Nanobody mutations against the nitrite reductase small subunit NirD

The target is the nitrite reductase small subunit NirD from Archaea: MVFIEVCSRYEIDKDSSKFININNKELALFNIDNEFFAVDNTCPHQGGSLSEGEIHQEEVTCPLHCWMFNIKSGQCLNIPSIKVKTYKIKVENEKILVDL

The starting nanobody, numbered sequentially along its chain rather than by an antibody scheme: EVQLVESGGGLVQPGGSLRLSCAASGVTSSNGSMGWFRQAPGKGREFVATHMRLGDIGRTNYADSVKGRFTISRDNAGNSVYLQMNSLRAEDTAVYYCLFLDLFPDPDADHPDYWGQGTQVTVSS

A model of the two together, with the target as the first chain:
Amino acid sequence: MVFIEVCSRYEIDKDSSKFININNKELALFNIDNEFFAVDNTCPHQGGSLSEGEIHQEEVTCPLHCWMFNIKSGQCLNIPSIKVKTYKIKVENEKILVDL
Amino acid sequence: EVQLVESGGGLVQPGGSLRLSCAASGVTSSNGSMGWFRQAPGKGREFVATHMRLGDIGRTNYADSVKGRFTISRDNAGNSVYLQMNSLRAEDTAVYYCLFLDLFPDPDADHPDYWGQGTQVTVSS
């Protein structure tokens, strides 16, 4: 388990997301009601960017074909057998760290 | 064979309203997502709104650019979707496409998504 600093918590507004590319991994980082979550950025359907998706409550809609994912669990709501990988996060000294 | 037919587009002045309809045929289940995308000349297709149904539970989402002005709804049978567009602006001018996503597609299927032919919305003085 190795946590890597990816950004300041202030770089992601409440109910917003940020694209992170670190160590050859593309992540979508979310601030949901001041709690932070990270998932793989690439929608498994056809490569849409989840960090560019529309957020509603705890869900993000991929901008290409409207696949919806629960941000906390990574589960696709459209096809429940599909999931994007989620990553552990912690906040230390106002920095966001991700366990890749 | 799923087919989608959009209707309700037209020419409207800024501040006006339009209601788009999309009827799906060949759909065997009320479950799944129906939604709207739009494409302005010279631009890529962009998300507008979606309604996902799973049993009695529905989910909606909207692009930030249309929140508060557009409302998506779906009939009780789940095979028609509507987009009420209020407070229209020139930047809403586009061809609007209906989308249907099959909720439980065959894992080997080439595409779980079906698109209509589009309906033109023009917002102009």

However plausible they seem, the structures and binding effects described here are computed predictions, and none has been measured.

1. Is p.Leu99Ile predicted to disrupt the binder's association with the target? Yes, association is disrupted in the model, and the starting design remains the baseline. Leu99, in the binder's CDR3, rests against the target's His65 and Cys66. With isoleucine there, the binder cannot be placed reliably, so its new contacts are unknown. The two side chains are equally large and similarly hydrophobic, but isoleucine branches closer to the backbone, which suggests that shape matters here.

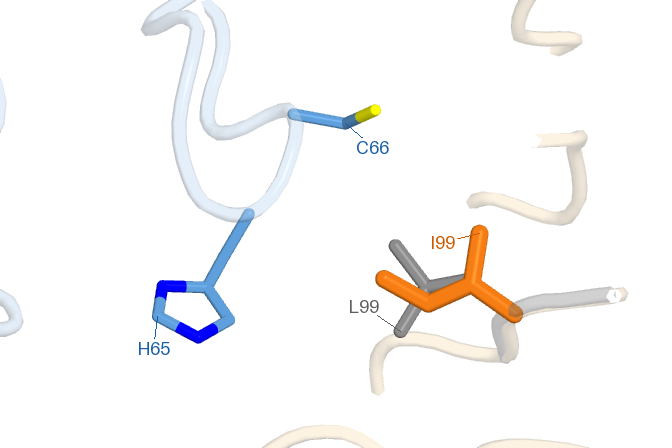
The p.Leu99Ile variant is laid onto the earlier design's pose beside target His65 and Cys66, with the old side chain gray, the new one orange and target residues blue. Each close-up shows one of several predicted models, with close polar atoms joined by dashes; the text counts only contacts that most of the models share.

2. Does p.Leu103Ser reduce the binder's predicted affinity for the target? No, it raises it greatly, and this variant becomes the baseline. Leu103 in CDR3 lies against the target's loop residue Asn78, whereas serine forms a hydrogen bond to that residue's backbone. Elsewhere, binder Leu54 gains contact with target Pro80, binder Arg59 reaches target Leu77, and binder Leu101 shifts from target Trp67 to His65. A small polar side chain probably suits the exposed backbone better and lets the neighbouring residues settle against the target.

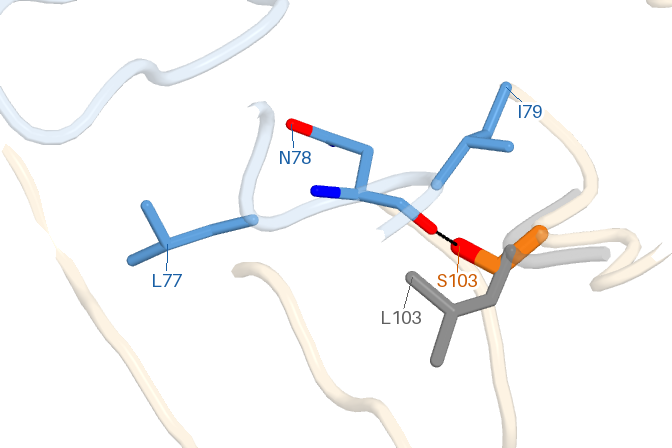
The p.Leu103Ser mutation is shown with target Leu77, Asn78 and Ile79.

3. Pick the right word for the p.Arg59Asn variant's predicted binding: stronger or weaker? Weaker, by a wide margin. Arg59 in the binder's CDR2 forms a salt bridge with the target's Glu59 (the shared number is a coincidence) and lies along target Met68 and Leu77. The asparagine variant has no dependable placement. Being short and neutral, asparagine presumably supplies neither the charge for the glutamate nor the reach for the hydrophobic residues.

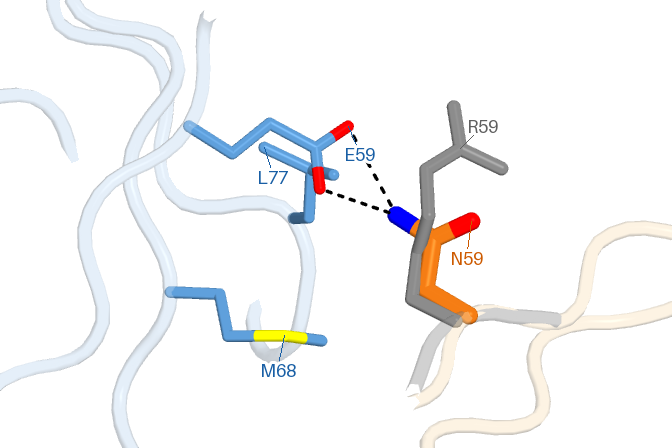
The p.Arg59Asn mutation is shown with target Glu59, Met68 and Leu77.

4. Is p.Phe104Val expected to disrupt association with the target? No, predicted association is essentially unaffected, and the baseline keeps phenylalanine. This CDR3 position only grazes the target's Ile79, whichever of the two side chains it carries. The aromatic ring seems to contribute little to the interface, so a smaller hydrophobic group serves about as well.

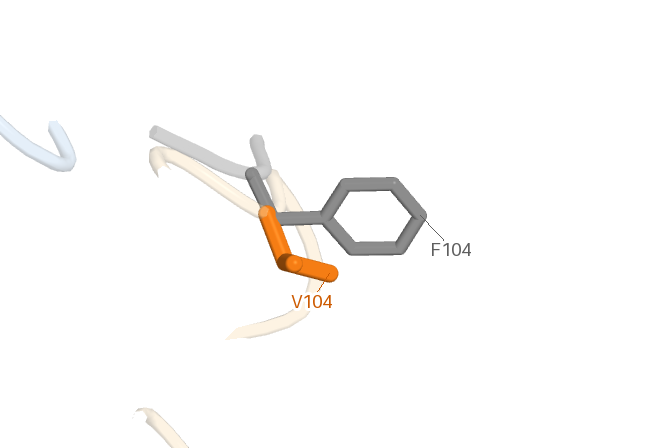
The p.Phe104Val mutation is shown with no target residue near enough to be drawn.

5. Does p.Leu99Met reduce the modelled affinity? Yes, it reduces it sharply. The baseline's Leu99 sits against target His65, which methionine only brushes. Binder Leu101 also leaves His65 for Trp67, and the backbone hydrogen bonds from binder Pro105 to target Ser81 and from binder His111 to target His45 disappear. New contacts, of binder Met52 with target Met68 and of Pro105 with target Ile79, evidently do not compensate. Leucine's branched tip may help hold CDR3 in position in a way that a flexible, unbranched chain cannot.

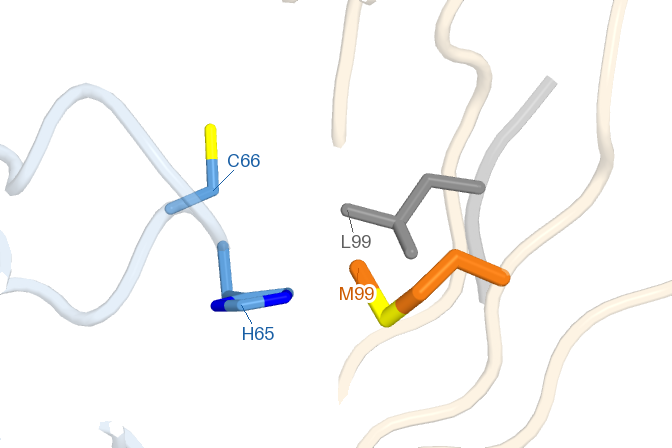
The p.Leu99Met mutation is shown with target His65 and Cys66.

6. Which word fits the predicted binding of the p.Thr50Ile variant: stronger or weaker? Weaker, so threonine stays. Position 50 in the binder's CDR2 touches Cys66, on a strand of the target, both before and after the mutation, so the contacts do not explain the loss. Isoleucine is larger and lacks threonine's hydroxyl, and either difference could be responsible.

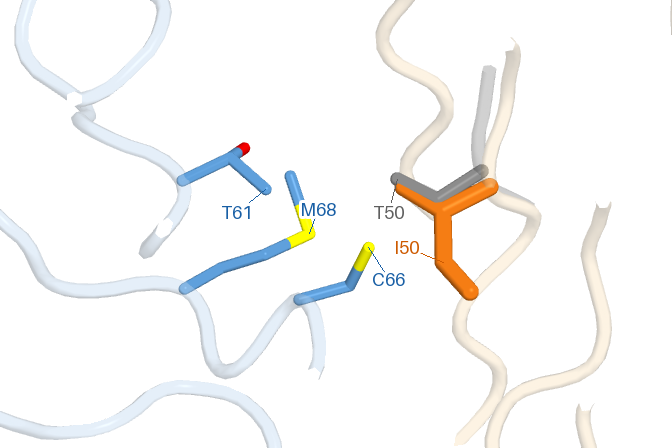
The p.Thr50Ile mutation is shown with target Thr61, Cys66 and Met68.

7. Does p.Leu101Gly disrupt the modelled association? Yes, association is severely disrupted in the prediction. Leu101 in CDR3 nestles against the target's His65 and Cys66, and the glycine variant yields no trustworthy arrangement of the complex. Glycine removes the whole side chain and makes the backbone more flexible, so it probably both leaves a gap and loosens the loop.

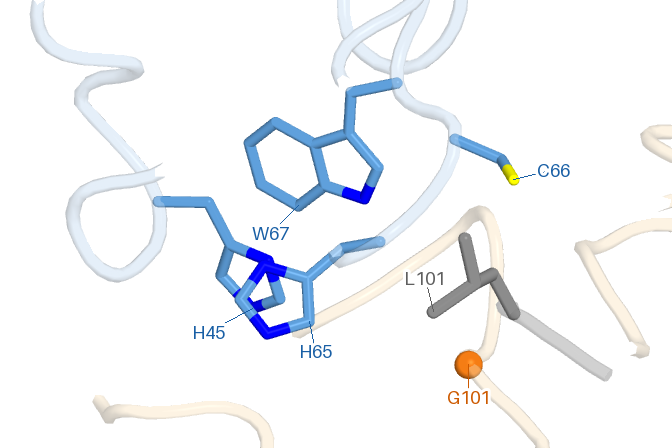
The p.Leu101Gly mutation is shown with target His45, His65, Cys66 and Trp67.

8. Does p.Ser33Arg lower the binder's predicted affinity? Yes, it lowers it greatly. Ser33 in CDR1 makes a hydrogen bond to the target's Asn78. With arginine, the binder's position on the target becomes uncertain. Arginine can form hydrogen bonds too, but it is much longer and carries a charge, and a likely explanation is that the space around the serine cannot accommodate it.

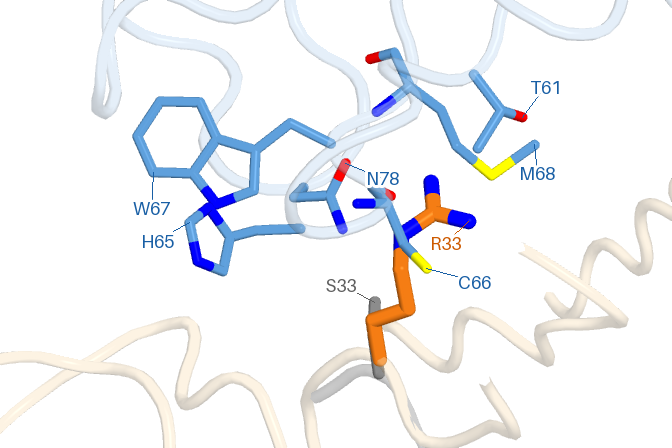
The p.Ser33Arg variant is laid onto the earlier design's pose with target Thr61, His65, Cys66, Trp67, Met68 and Asn78.

9. Pick the word for the p.Arg59Lys variant's computed binding: stronger or weaker? Weaker, and arginine is retained. Binder Lys59 keeps the salt bridge to target Glu59 and the contacts with Met68 and Leu77, so no missing partner accounts for the result. Arginine's broad, flat guanidinium group may engage the glutamate and cover the neighbouring surface better than lysine's compact amino group. Positive charge alone appears not to be enough.

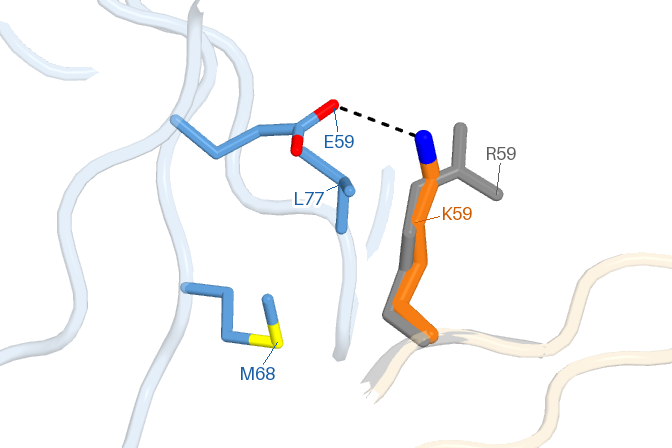
The p.Arg59Lys mutation is shown with target Glu59, Met68 and Leu77.

10. Is p.Ser33Ala predicted to disrupt association? No, association is about the same in the model, and the baseline keeps serine. Alanine gives up the hydrogen bond to target Asn78 and makes only glancing contact with it, so that bond seems to be worth little. Read together with the arginine variant, this suggests that being small matters more at binder position 33 than having a hydroxyl.

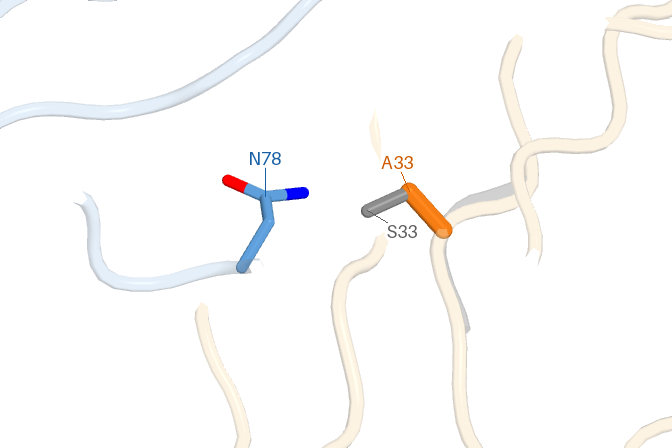
The p.Ser33Ala mutation is shown with target Asn78.

11. Does p.Arg59Glu reduce the expected affinity for the target? Yes, it reduces it drastically. The baseline's arginine pairs with target Glu59 while touching Met68 and Leu77, and the glutamate variant finds no convincing position. Reversing the charge would turn an attraction into a repulsion, and the shorter side chain would cover less hydrophobic surface. Since neutral asparagine also fares very poorly, losing what arginine provides may be enough to explain the result, even without repulsion.

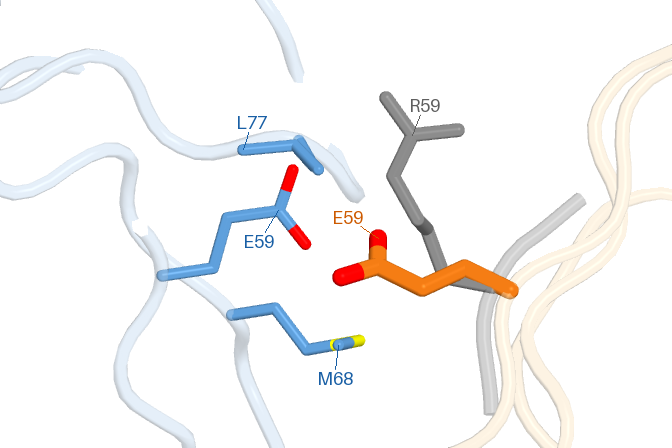
The p.Arg59Glu variant is laid onto the earlier design's pose with target Glu59, Met68 and Leu77.

12. Choose the word for the p.Pro107Leu variant's predicted binding: stronger or weaker? Weaker, so proline stays. Pro107 in CDR3 touches the target's Ser81, while leucine makes no consistent contact with the target. Further along the loop, binder His111 loses its backbone hydrogen bond to target His45 and its contacts with Trp67 and Ile79, although binder Leu101 gains contact with Trp67. Proline's ring restricts the backbone, so it probably helps shape the loop that presents His111.

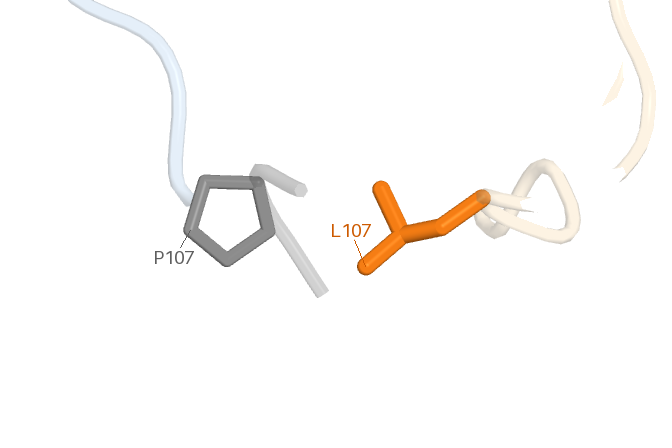
For p.Pro107Leu, the old binder is laid onto the new pose, with no target residue near enough to be drawn.

13. Is p.Asp113Asn expected to disrupt the binder's association with the target? No, predicted association is promoted, and the variant becomes the baseline, carrying Ser103 with it. Asp113 in CDR3 leans on target His65 and forms a hydrogen bond with it. Asparagine keeps both interactions and adds hydrogen bonds to the target's loop residues His45 and Gln46. An aspartate side chain can only accept hydrogen bonds, whereas the similarly sized amide can also donate them, which plausibly suits this polar cluster. Removing the charge may also make the residue easier to bury.

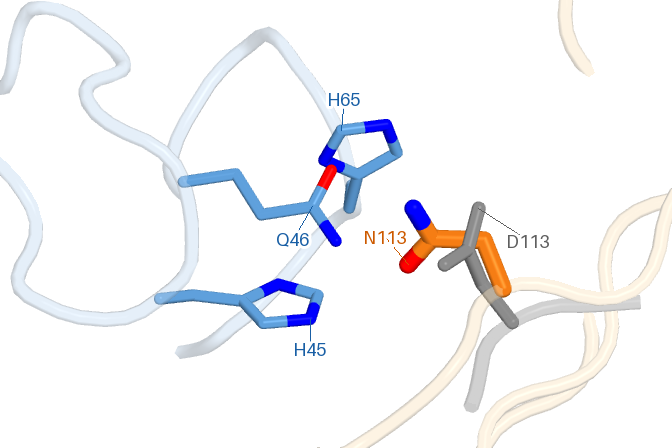
The p.Asp113Asn mutation is shown with target His45, Gln46 and His65.

14. Does p.Arg59Lys, made now in the baseline containing Asn113, reduce the predicted affinity? Yes, it reduces it greatly. Binder Arg59 still bridges to target Glu59 and rests on Met68 and Leu77, but this time the lysine variant cannot be positioned with any certainty. The direction matches trial 9, reinforcing the inference that arginine's shape matters as well as its charge. The contacts do not reveal why the penalty is larger here.

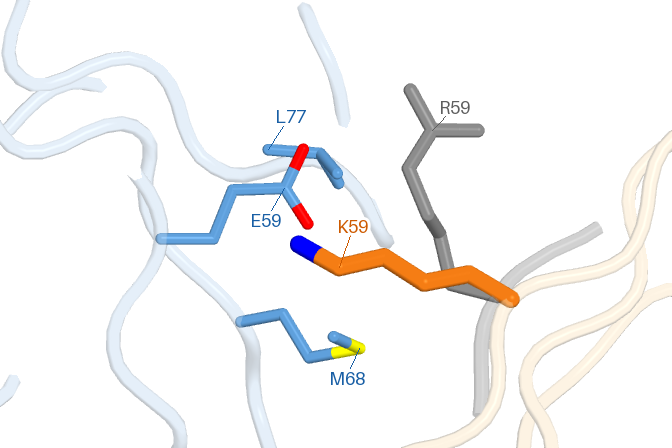
The p.Arg59Lys variant is laid onto the earlier design's pose with target Glu59, Met68 and Leu77.

15. Pick the right word for the p.Leu101Trp variant's modelled binding: stronger or weaker? Weaker, and greatly so. Binder Leu101 lies against target His65, and tryptophan leaves the complex without a reliable structure. The rigid double ring is probably too bulky for the site. With glycine also strongly disfavored, this position seems to need a side chain that fills the space without crowding it.

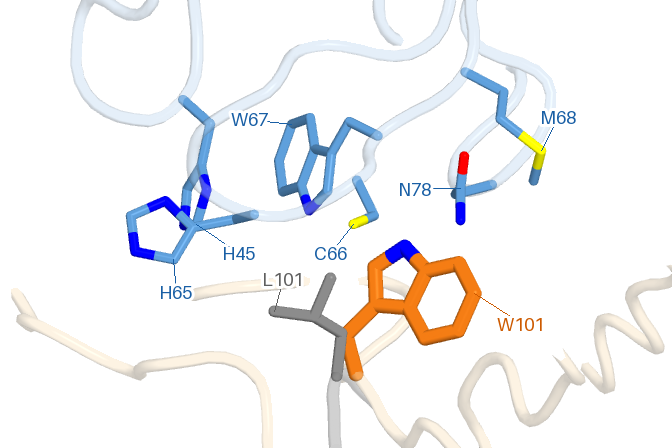
The p.Leu101Trp mutation is shown with target His45, His65, Cys66, Trp67, Met68 and Asn78.

16. Does p.Leu99Trp disrupt association in the prediction? Yes, modelled association is badly disrupted. Binder Leu99 also rests on target His65, and no credible placement emerges for the tryptophan variant. Crowding is a reasonable guess, but size cannot be the whole story at this position, because isoleucine and methionine are about as large as leucine and lose ground too. The site appears to select for leucine's particular shape.

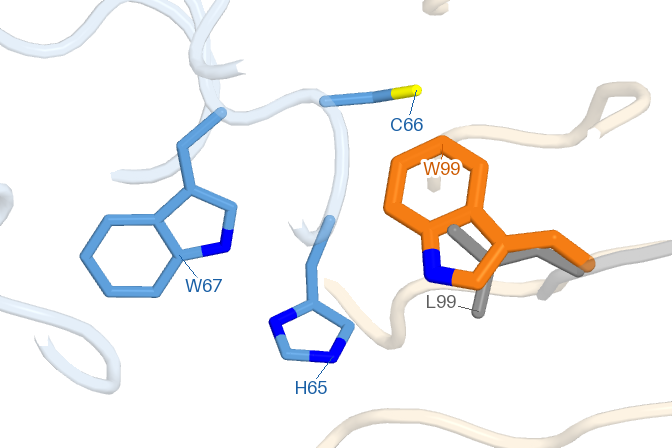
The p.Leu99Trp variant is laid onto the earlier design's pose with target His65, Cys66 and Trp67.

17. Does p.Thr50Ser reduce the computed affinity? Yes, it reduces it markedly. Serine keeps threonine's contact with target Cys66, and binder Met52 even gains one with target Asn78, so the contacts offer no clear explanation. Serine retains the hydroxyl but lacks the methyl group, while isoleucine retains the branching but is larger and nonpolar. That both do worse suggests a snug site that favors threonine's combination of features.

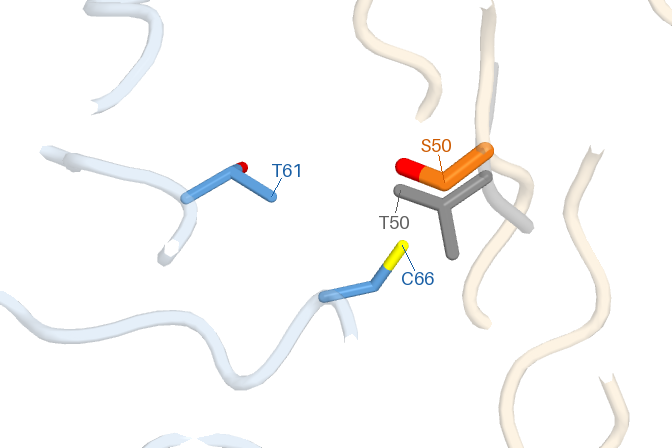
The p.Thr50Ser mutation is shown with target Thr61 and Cys66.

18. Which word fits the predicted binding of the p.His111Tyr variant: stronger or weaker? Stronger, and this variant becomes the baseline. His111 in CDR3 makes a backbone hydrogen bond to target His45 and lies against Trp67 and Ile79. Tyrosine preserves all of this and also reaches the target's Ile82. Its longer aromatic side chain probably covers this hydrophobic patch more fully, while the backbone bond needs no particular side chain.

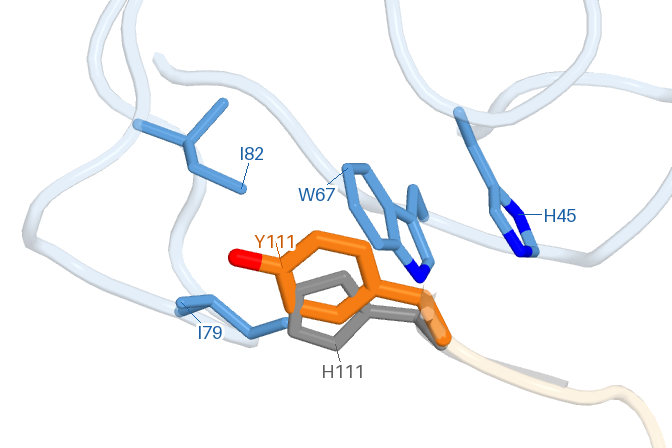
The p.His111Tyr mutation is shown with target His45, Trp67, Ile79 and Ile82.

The best design overall combines p.Leu103Ser, p.His111Tyr and p.Asp113Asn, all in CDR3. It is predicted to bind far better than the starting nanobody, and its interface is modelled with confidence.

Its sequence is: EVQLVESGGGLVQPGGSLRLSCAASGVTSSNGSMGWFRQAPGKGREFVATHMRLGDIGRTNYADSVKGRFTISRDNAGNSVYLQMNSLRAEDTAVYYCLFLDSFPDPDADYPNYWGQGTQVTVSS

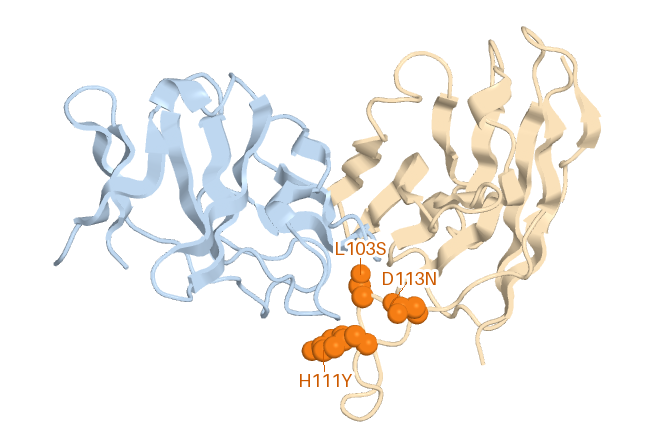
The whole final complex is shown with the target pale blue, the binder pale orange and the side chains that differ from the start as orange spheres.

Against NirD, the predictions favor a closely fitted hydrophobic centre around target His65 and Cys66, with leucines at binder positions 99 and 101 and threonine at 50. The binder's framework residues Phe37, Phe47 and Trp115 also meet this region, and its Asn61 forms hydrogen bonds with target Glu54 and Thr61, but these positions are not varied in the trials.

Around that centre, the predictions favor arginine at binder position 59 for target Glu59, Met68 and Leu77, and serine at 103 for the backbone of target Asn78. They favor tyrosine at 111 for the patch formed by target Trp67, Ile79 and Ile82, and a neutral amide at 113 for target His45, Gln46 and His65. Binder position 33 appears to need only a small side chain, 104 accepts valine as readily as phenylalanine, and proline at 107 probably supports the loop.

The changes to avoid, on these predictions, are added bulk at binder positions 33, 99 and 101, removal of the side chain at 101, loss of the proline at 107, and loss or reversal of the charge at 59. Even conservative substitutions at 50, 59 and 99 are disfavored, so a side chain's exact shape seems to count there as well as its chemical class.